# Side-chain requirements of a nanobody against a winged helix-turn-helix regulator

The target was a winged helix-turn-helix transcriptional regulator from Rhodobacterales: MEQSRVLKSLAAMAHDTRLEIVRLLVPRGDDGLCAGEIAQTLEVSASGLSFHLSQLEHAGLLTSRKESRHVIYAADRAALGGVISYLLNDCCAGAADVSGCIMPSAKTR

The starting binder was a nanobody (VHH): QLQLVESGGGLVQAGGSMRLSCAASRNVDFFAMGWHRQAPGKQRELVAEIRDFGPRYADSVKGRFTISRDNTKNTVYLQMNSLKVEDTAVYYCAAVVKSDVQTYWGQGTQVTVSS

This is the structural model for those sequences.
């Protein structure tokens, strides 16, 4: 994954509301949620949510699809995985102390 | 394409009342319609919005302001009672359309509350 795409994704997640949106959507997988369901959970104005969803989608962290009269948003988990892989392999060069903190939990689970 | 036109602003004395109106140029399904305001030197903030399951208000206006919507006229209203000098701001109508989740803004109307 290119560094410029990683930076775009990290910049988009560097906000309380946008991080919470990603955390809400990742467990939902491809099912996602509509904007109304996201807004109820996060206590954010409709215009504020509209802005944050646009920022995340432009960064490639969300996908959207239309279902009837609603837009459904889902986290792009492959894109998230690419950012994490870049940090572990390209940015940190596989440093044992960094990889050890993140990867040992994944290995034992 | 979608236009929002505010009306009803102006000058009012503290303790007074004022009603704002915002008409949408098209009949579309709105996720929300409402009002934001921006006082001099401050960031734009939510005042009130109405969704399918009811209205939502900023804490600073609860009990004094009432938002309502007339779907037959594509119009949202903000009734502002017990106005304070702190309510002085440009008030912007905002609408979020269900089909694209985009926010549309009006041009704003000045509300000035004098003591």
């Amino acid at each position: 994954m290119e560094q410029s795409r990683v930076l775009k994704s990290l910049a988009a997640m560097a906000h309380d509301t946008r991080l919470e949106i990603v955390r809400l959507l990742v467990p939902r997988g491809d099912d996602g949620l509509c904007a109304g369901e996201i807004a109820q959970t996060l206590e954010v104005s409709a215009s504020g949510l509209s802005f944050h969803l646009s920022q995340l989608e432009h960064a490639g962290l969300l996908t959207s699809r239309k279902e009837s009269r609603h837009v459904i948003y889902a986290a792009d988990r492959a894109a998230l995985g690419g950012v994490i892989s870049y940090l572990l392999n390209d940015c940190c060069a596989g440093a044992a102390d960094v990889s050890g903190c993140i990867m040992p939990s994944a290995k034992t689970r | 394409q979608l236009q929002l036109v505010e009306s009803g602003g102006g000058l009012v004395q503290a303790g007074g009342s004022m009603r704002l109106s915002c008409a949408a140029s098209r009949n579309v399904d709105f996720f929300a319609m409402g009002w934001h305001r921006q006082a001099p030197g401050k960031q734009r903030e939510l005042v009130a919005e109405i969704r399918d399951f009811g209205p939502r208000y900023a804490d600073s206006v609860k009990g004094r302001f009432t938002i309502s919507r007339d779907n037959t006229k594509n119009t949202v209203y903000l009734q502002m009672n017990s106005l304070k000098v702190e309510d002085t701001a440009v008030y912007y109508c905002a609408a979020v359309v269900k089909s694209d989740v985009q926010t549309y803004w009006g041009q704003g109307t000045q509300v000035t509350v004098s003591s």

The target site comprised helical residues from Ala35 to Gln40 and Ala46 to Leu53, the intervening Glu43–Ser45 loop, and a strand-and-loop region from Lys66 to Tyr73. Numbering is sequential along each chain and follows no antibody convention.

Initially, the nanobody's CDR1 loop met target Ala35, Gly36, Ala46 and Arg69, while CDR2 lay along Gln40 and Glu43–Ala46. CDR3 reached target Ala35, Ala46, Ser47, Ser50 and Val71, and the framework contacted Ser45 and Ser47. All structures and binding effects described here, however plausible, were computed rather than measured. Each round mutated the running best and was compared with it.

## CDR3 beside the target's strands and helix

In round 1, the CDR3 mutation p.Lys98Ile gave a poorer predicted binder. Lys98 had only grazed target Arg69, His70 and Val71, yet the isoleucine variant could not be placed reliably. Such slight contacts did not explain the loss, and lysine was retained.

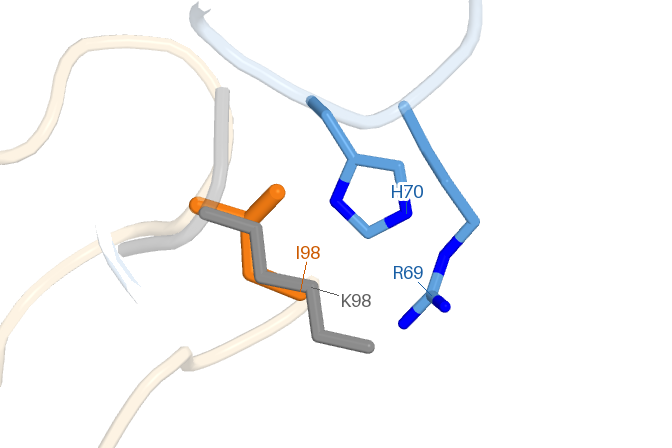
The p.Lys98Ile mutation, with the old side chain in gray, the new one in orange, and target Arg69 and His70 in blue. Throughout, dashed lines are the polar contacts of just the one model drawn; the discussion ignores those that don't recur across predictions.

Round 2 introduced the adjacent p.Ser99Glu and produced a better predicted binder. Serine had lightly touched target Lys66 and Val71; glutamate also approached Arg69, and binder Phe31 gained contact with target Ala39. A negative charge probably suited this basic patch. The mutation was carried forward.

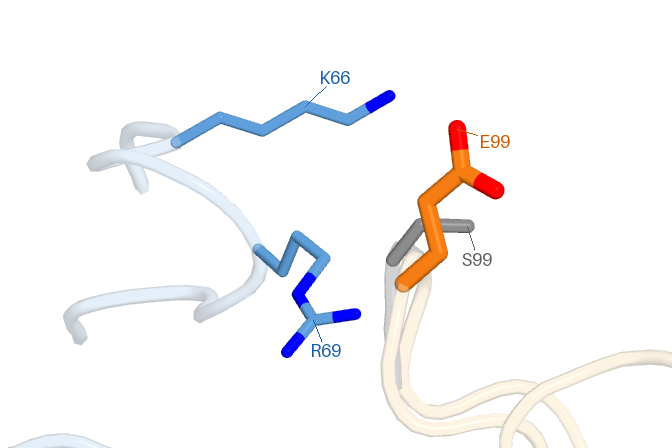
The p.Ser99Glu mutation beside target Lys66 and Arg69.

With p.Val96His, also in CDR3, round 3 yielded a far poorer predicted binder. Valine had rested against target Ala46 and Ser47, whereas the variant had no dependable binding geometry. The larger, more polar imidazole may have fitted badly against the helix.

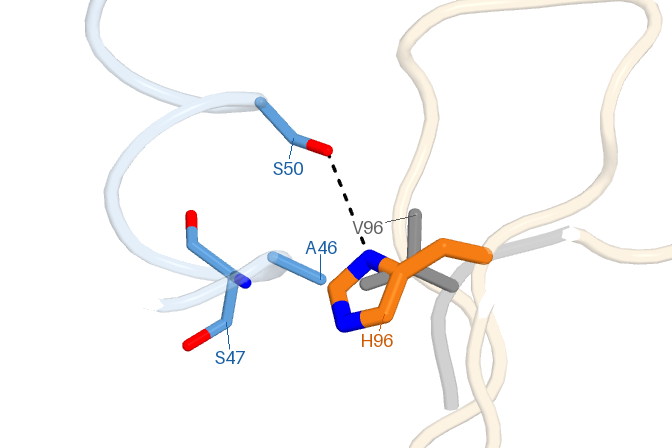
The p.Val96His mutation with target Ala46, Ser47 and Ser50.

## The helical face around target Gly36

Round 4 tested p.Phe31Tyr in CDR1, and the result was a far poorer predicted binder. Phenylalanine had covered target Ala35, Gly36 and Ala39, and adding a hydroxyl left the complex uncertain. These small residues offer no side-chain hydrogen bonds, so the extra length and polarity were plausibly hard to accommodate.

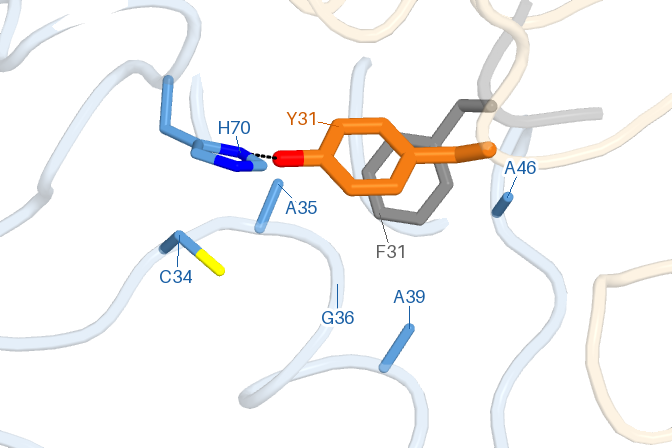
The p.Phe31Tyr mutation among target residues including Ala35, Gly36 and Ala39.

Combining p.Phe31Asn with the CDR2 mutation p.Arg51Lys in round 5 made a much poorer predicted binder. The pair removed both the ring covering that patch and the arginine that had hydrogen-bonded to the target Val44 backbone. No reliable arrangement emerged, and either change could have been responsible.

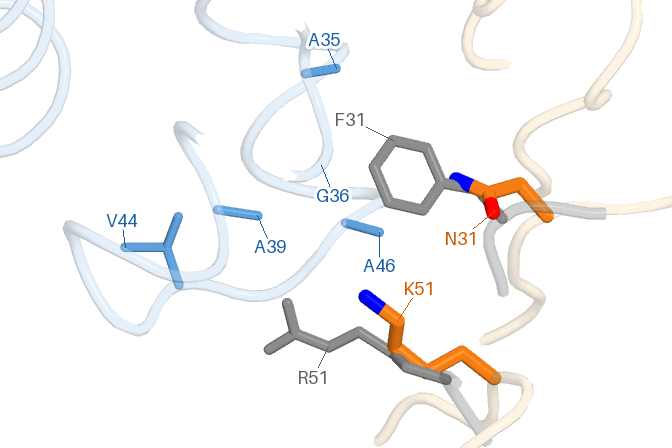
The p.Phe31Asn and p.Arg51Lys mutations with target Ala35, Gly36, Ala39, Val44 and Ala46.

## Acidic positions in CDR3 and CDR2

The round 6 variant, p.Asp100Val in CDR3, was a far poorer predicted binder. Aspartate had made only marginal contact with target Val71 and Tyr73, which did not explain why the variant lacked a credible placement. An effect on loop shape was one possibility.

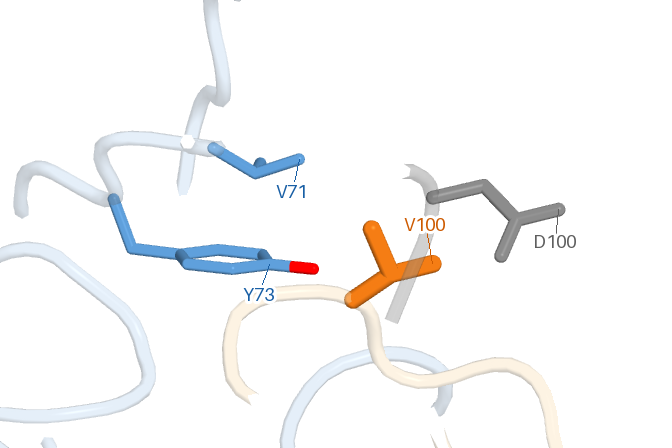
The p.Asp100Val variant laid onto the earlier design's pose, near target Val71 and Tyr73.

Round 7 reversed a CDR2 charge through p.Glu49Lys, giving a far poorer predicted binder. Glutamate had lain against target Ser45 and hydrogen-bonded to the Ala46 backbone. Lysine's side chain cannot accept a bond from a backbone amide, which may explain why its complex was poorly defined. The running best still carried only p.Ser99Glu.

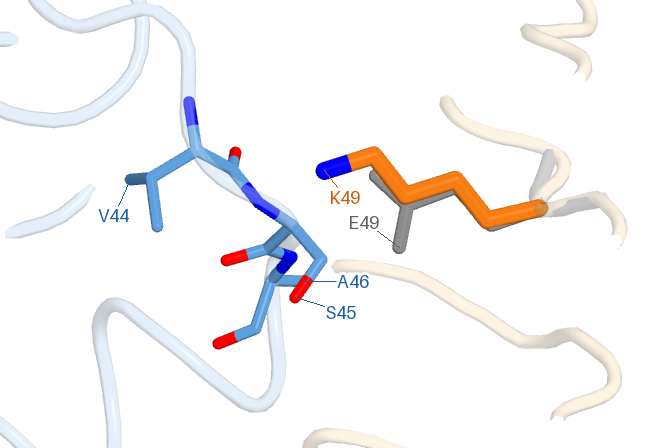
The p.Glu49Lys variant laid onto the earlier design's pose, with target Val44, Ser45 and Ala46.

## The surface around target Ala39

Round 8 paired p.Phe31Leu in CDR1 with p.Phe53Trp in CDR2 and gave a far better predicted binder. Leucine kept contact with target Ala35 and Gly36 and exchanged Ala39 for Ala46. Where Phe53 had met only target Gln40, tryptophan also covered Gly36 and Ala39.

Binder Glu49 gained packing against target Ala46 and binder Arg56 bonded to the target Glu43 backbone, although framework Trp105 lost target Ser47. The broad indole and smaller leucine may have shared the helical face more effectively, but neither was tested alone. Both entered the running best.

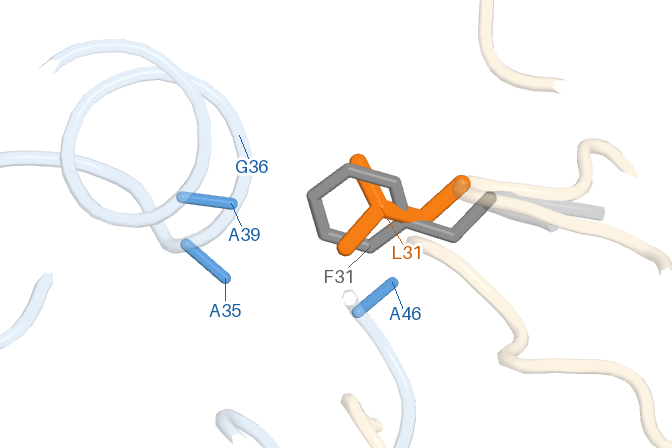
The p.Phe31Leu mutation with target Ala35, Gly36, Ala39 and Ala46.

In round 9, p.Arg51Phe in CDR2 and p.Gln102Arg in CDR3 together produced a better predicted binder. Arg51 by then only skimmed target Val44, whereas phenylalanine settled against Ala39 and Ala46. Binder position 102 touched target Ser50 lightly both before and after.

Binder Arg56 gained packing with target Glu43 and a bond to the Val44 backbone, while binder Leu31, Glu49 and Val96 lost packing with target Gly36, Ala46 and Ser47, respectively. Burial of the alanine methyl groups was a plausible benefit, though it was not isolated. Both mutations were kept.

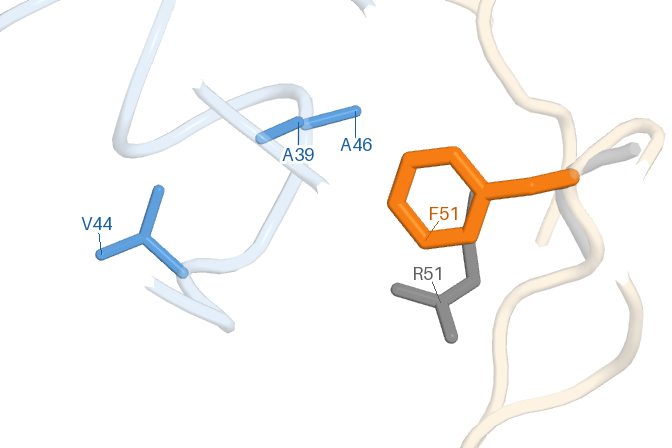
The p.Arg51Phe mutation with target Ala39, Val44 and Ala46.

## CDR3 between target Ala46 and Arg69

The CDR3 mutations p.Val96Asn and p.Lys98Arg made the round 10 variant a far poorer predicted binder. Valine had contacted target Ala46, and lysine had brushed Arg69, His70 and Val71; their replacements could not be positioned with confidence. Together with round 3, this suggested a preference for nonpolar chemistry at binder position 96, although Arg98 may have contributed.

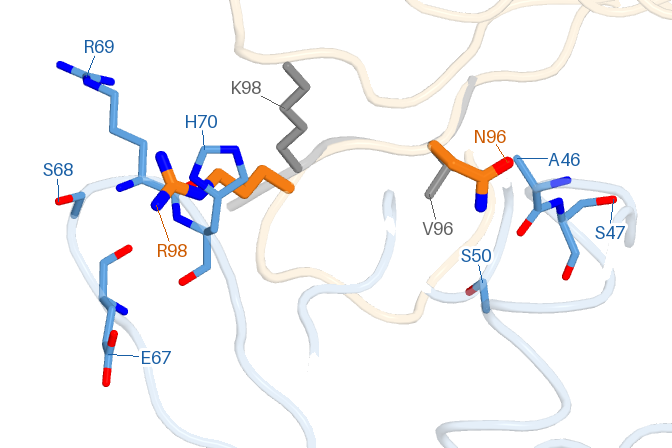
The p.Val96Asn and p.Lys98Arg variant laid onto the earlier design's pose, with target residues including Ala46, Ser47, Arg69 and His70.

Round 11 combined p.Glu99Asp and p.Asp100Met, yielding a poorer predicted binder. In the running best, Glu99 now lay against target Arg69 and formed a salt bridge, which the shorter aspartate apparently could not sustain. Binder position 100 remained at the fringe of target Val71. Binder Val96 and Trp105 regained target Ser47, while binder Arg56 lost packing with target Val44. Reduced reach at position 99 was a reasonable but unproven explanation.

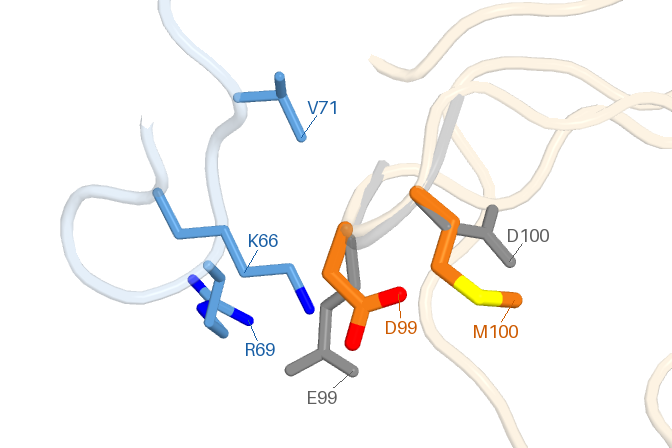
The p.Glu99Asp and p.Asp100Met mutations with target Lys66, Arg69 and Val71.

## CDR1 and the target's Glu43–Ala46 segment

Round 12 joined p.Leu31Tyr to the CDR2 mutation p.Arg56Gln and gave a much poorer predicted binder. Tyrosine retained leucine's contact with target Ala35, added Gly36 and hydrogen-bonded to His70. Glutamine, however, gave up arginine's packing and backbone bonds at target Glu43 and Val44, merely grazing the loop. Renewed packing of binder Glu49 and Val96 against target Ala46 and Ser47 did not compensate.

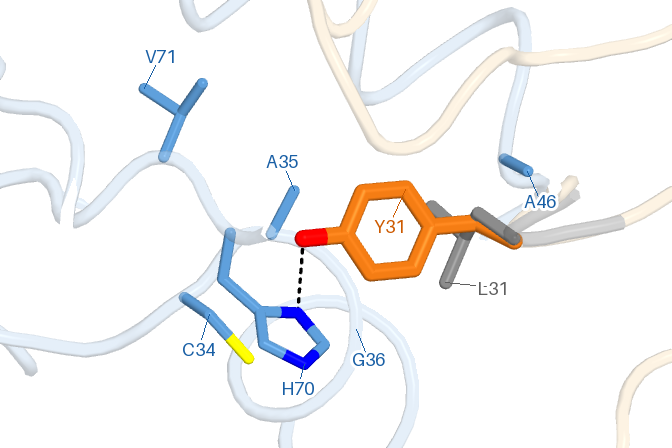
The p.Leu31Tyr mutation among target residues including Ala35, Gly36 and His70.

When p.Leu31Tyr accompanied p.Val96Thr in round 13, the variant was a far poorer predicted binder. Tyrosine made the same contacts, and threonine preserved valine's contact with target Ala46. Binder Trp105 regained target Ser47, but binder Arg56 lost packing with target Val44 and binder Thr103 lost its bond to target Ser50. Every Tyr31 variant had fared badly, suggesting that this residue cost more than its hydrogen bond returned, although only round 4 isolated it.

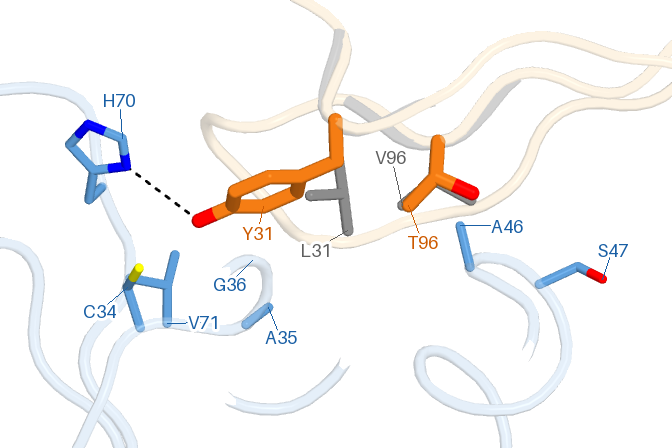
The p.Leu31Tyr and p.Val96Thr mutations with target residues including Ala35, Gly36, Ala46 and His70.

## Charged and aromatic positions in CDR2 and CDR3

In round 14, the CDR2 pair p.Glu49Asp and p.Trp53Arg produced a far poorer predicted binder. Glu49 had engaged target Ser45 and Ala46, and Trp53 had covered target Gly36, Ala39 and Gln40. The variant had no trustworthy placement, perhaps because aspartate fell short of the backbone or arginine replaced the indole surface poorly.

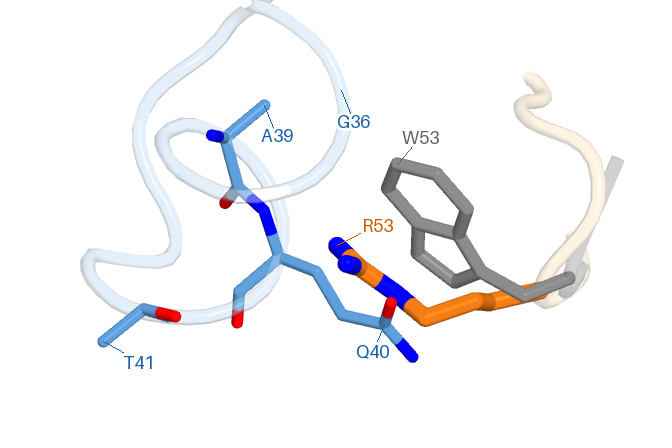
The p.Trp53Arg mutation, with the variant laid onto the earlier design's pose beside target Gly36, Ala39, Gln40 and Thr41.

Round 15 tested p.Arg56Lys, which gave a comparable predicted binder. Lysine kept the bond to the target Glu43 backbone but lost the Val44 bond and the packing against both. Binder Glu49 and Val96 regained packing with target Ala46 and Ser47. A long, cationic hydrogen-bond donor seemed sufficient here, though the running best retained arginine.

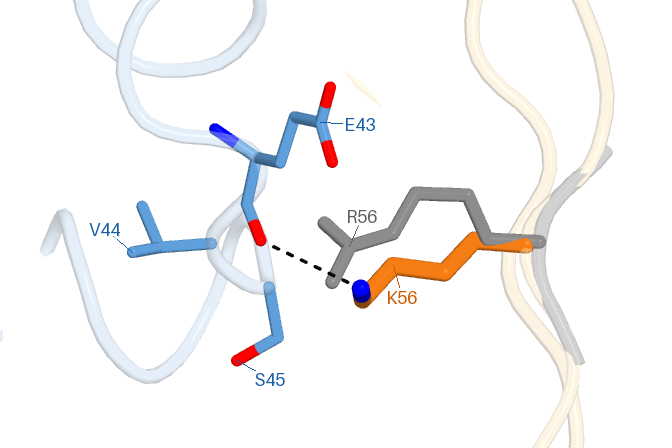
The p.Arg56Lys mutation beside target Glu43, Val44 and Ser45.

Introducing p.Glu99Trp and p.Arg102Tyr into CDR3 in round 16 resulted in a far poorer predicted binder. The pair removed the acid bridging to target Arg69 and altered a residue that had only skirted target Ser50. The complex became uncertain, plausibly through lost charge pairing or added bulk.

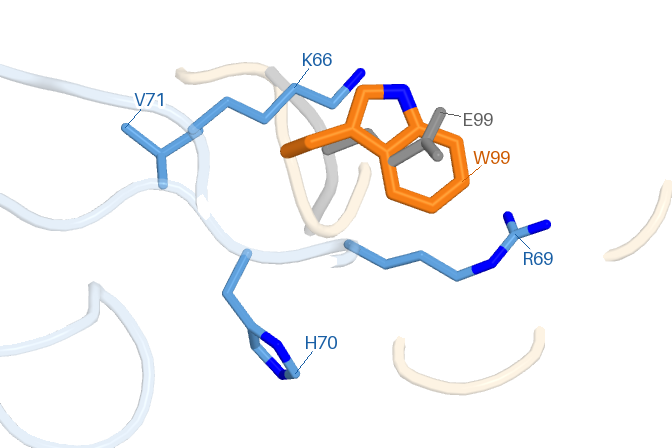
The p.Glu99Trp mutation, with the variant laid onto the earlier design's pose near target Lys66, Arg69, His70 and Val71.

Round 17 combined p.Glu49Lys and p.Trp53Phe in CDR2, giving a far poorer predicted binder. The modelled nanobody adopted a different pose. Lys49 exchanged target Ser45 and Ala46 for a Thr41 backbone bond and a Glu43 salt bridge. Phe53 left tryptophan's helical patch for target Glu20, Arg23 and Leu24, bonding to Arg23 through its own backbone. Round 7 pointed to the charge reversal as a likely cause.

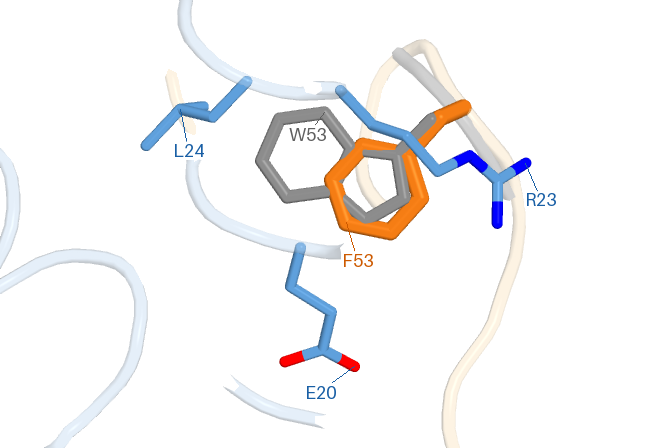
The p.Trp53Phe mutation, with the old binder laid onto the new pose beside target Glu20, Arg23 and Leu24.

## The interface as a whole

The best design overall came from round 9 and carried p.Phe31Leu, p.Arg51Phe, p.Phe53Trp, p.Ser99Glu and p.Gln102Arg. It was a far better predicted binder than the starting nanobody, with a confidently modelled interface.

Its sequence was: QLQLVESGGGLVQAGGSMRLSCAASRNVDFLAMGWHRQAPGKQRELVAEIFDWGPRYADSVKGRFTISRDNTKNTVYLQMNSLKVEDTAVYYCAAVVKEDVRTYWGQGTQVTVSS

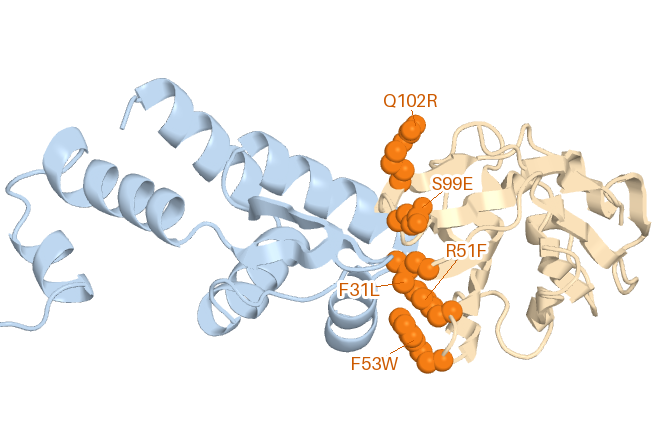
The final complex, with the target in pale blue, the binder in pale orange, and side chains differing from the start as orange spheres.

The predictions favored nonpolar coverage of the target's small helical residues: binder Leu31 on Ala35, Phe51 on Ala39 and Ala46, Trp53 across Gly36, Ala39 and Gln40, and compact Val96 on Ala46. Around these, they favored polar side chains with reach, namely binder Glu49 for the target Ala46 backbone, arginine or lysine at 56 for the Glu43 backbone, and Glu99 for Arg69. Binder His36, Leu46, Val101 and Thr103 also carried the interface but were never varied.

Single mutations argued against tyrosine at binder position 31, lysine at 49, histidine at 96, and branched hydrophobic replacements for Lys98 or Asp100, despite the slight contacts of those two. Paired mutations argued more tentatively against shorter acids at 49 and 99, arginine at 53, glutamine at 56, smaller polar residues at 96, and aromatics at 99 and 102.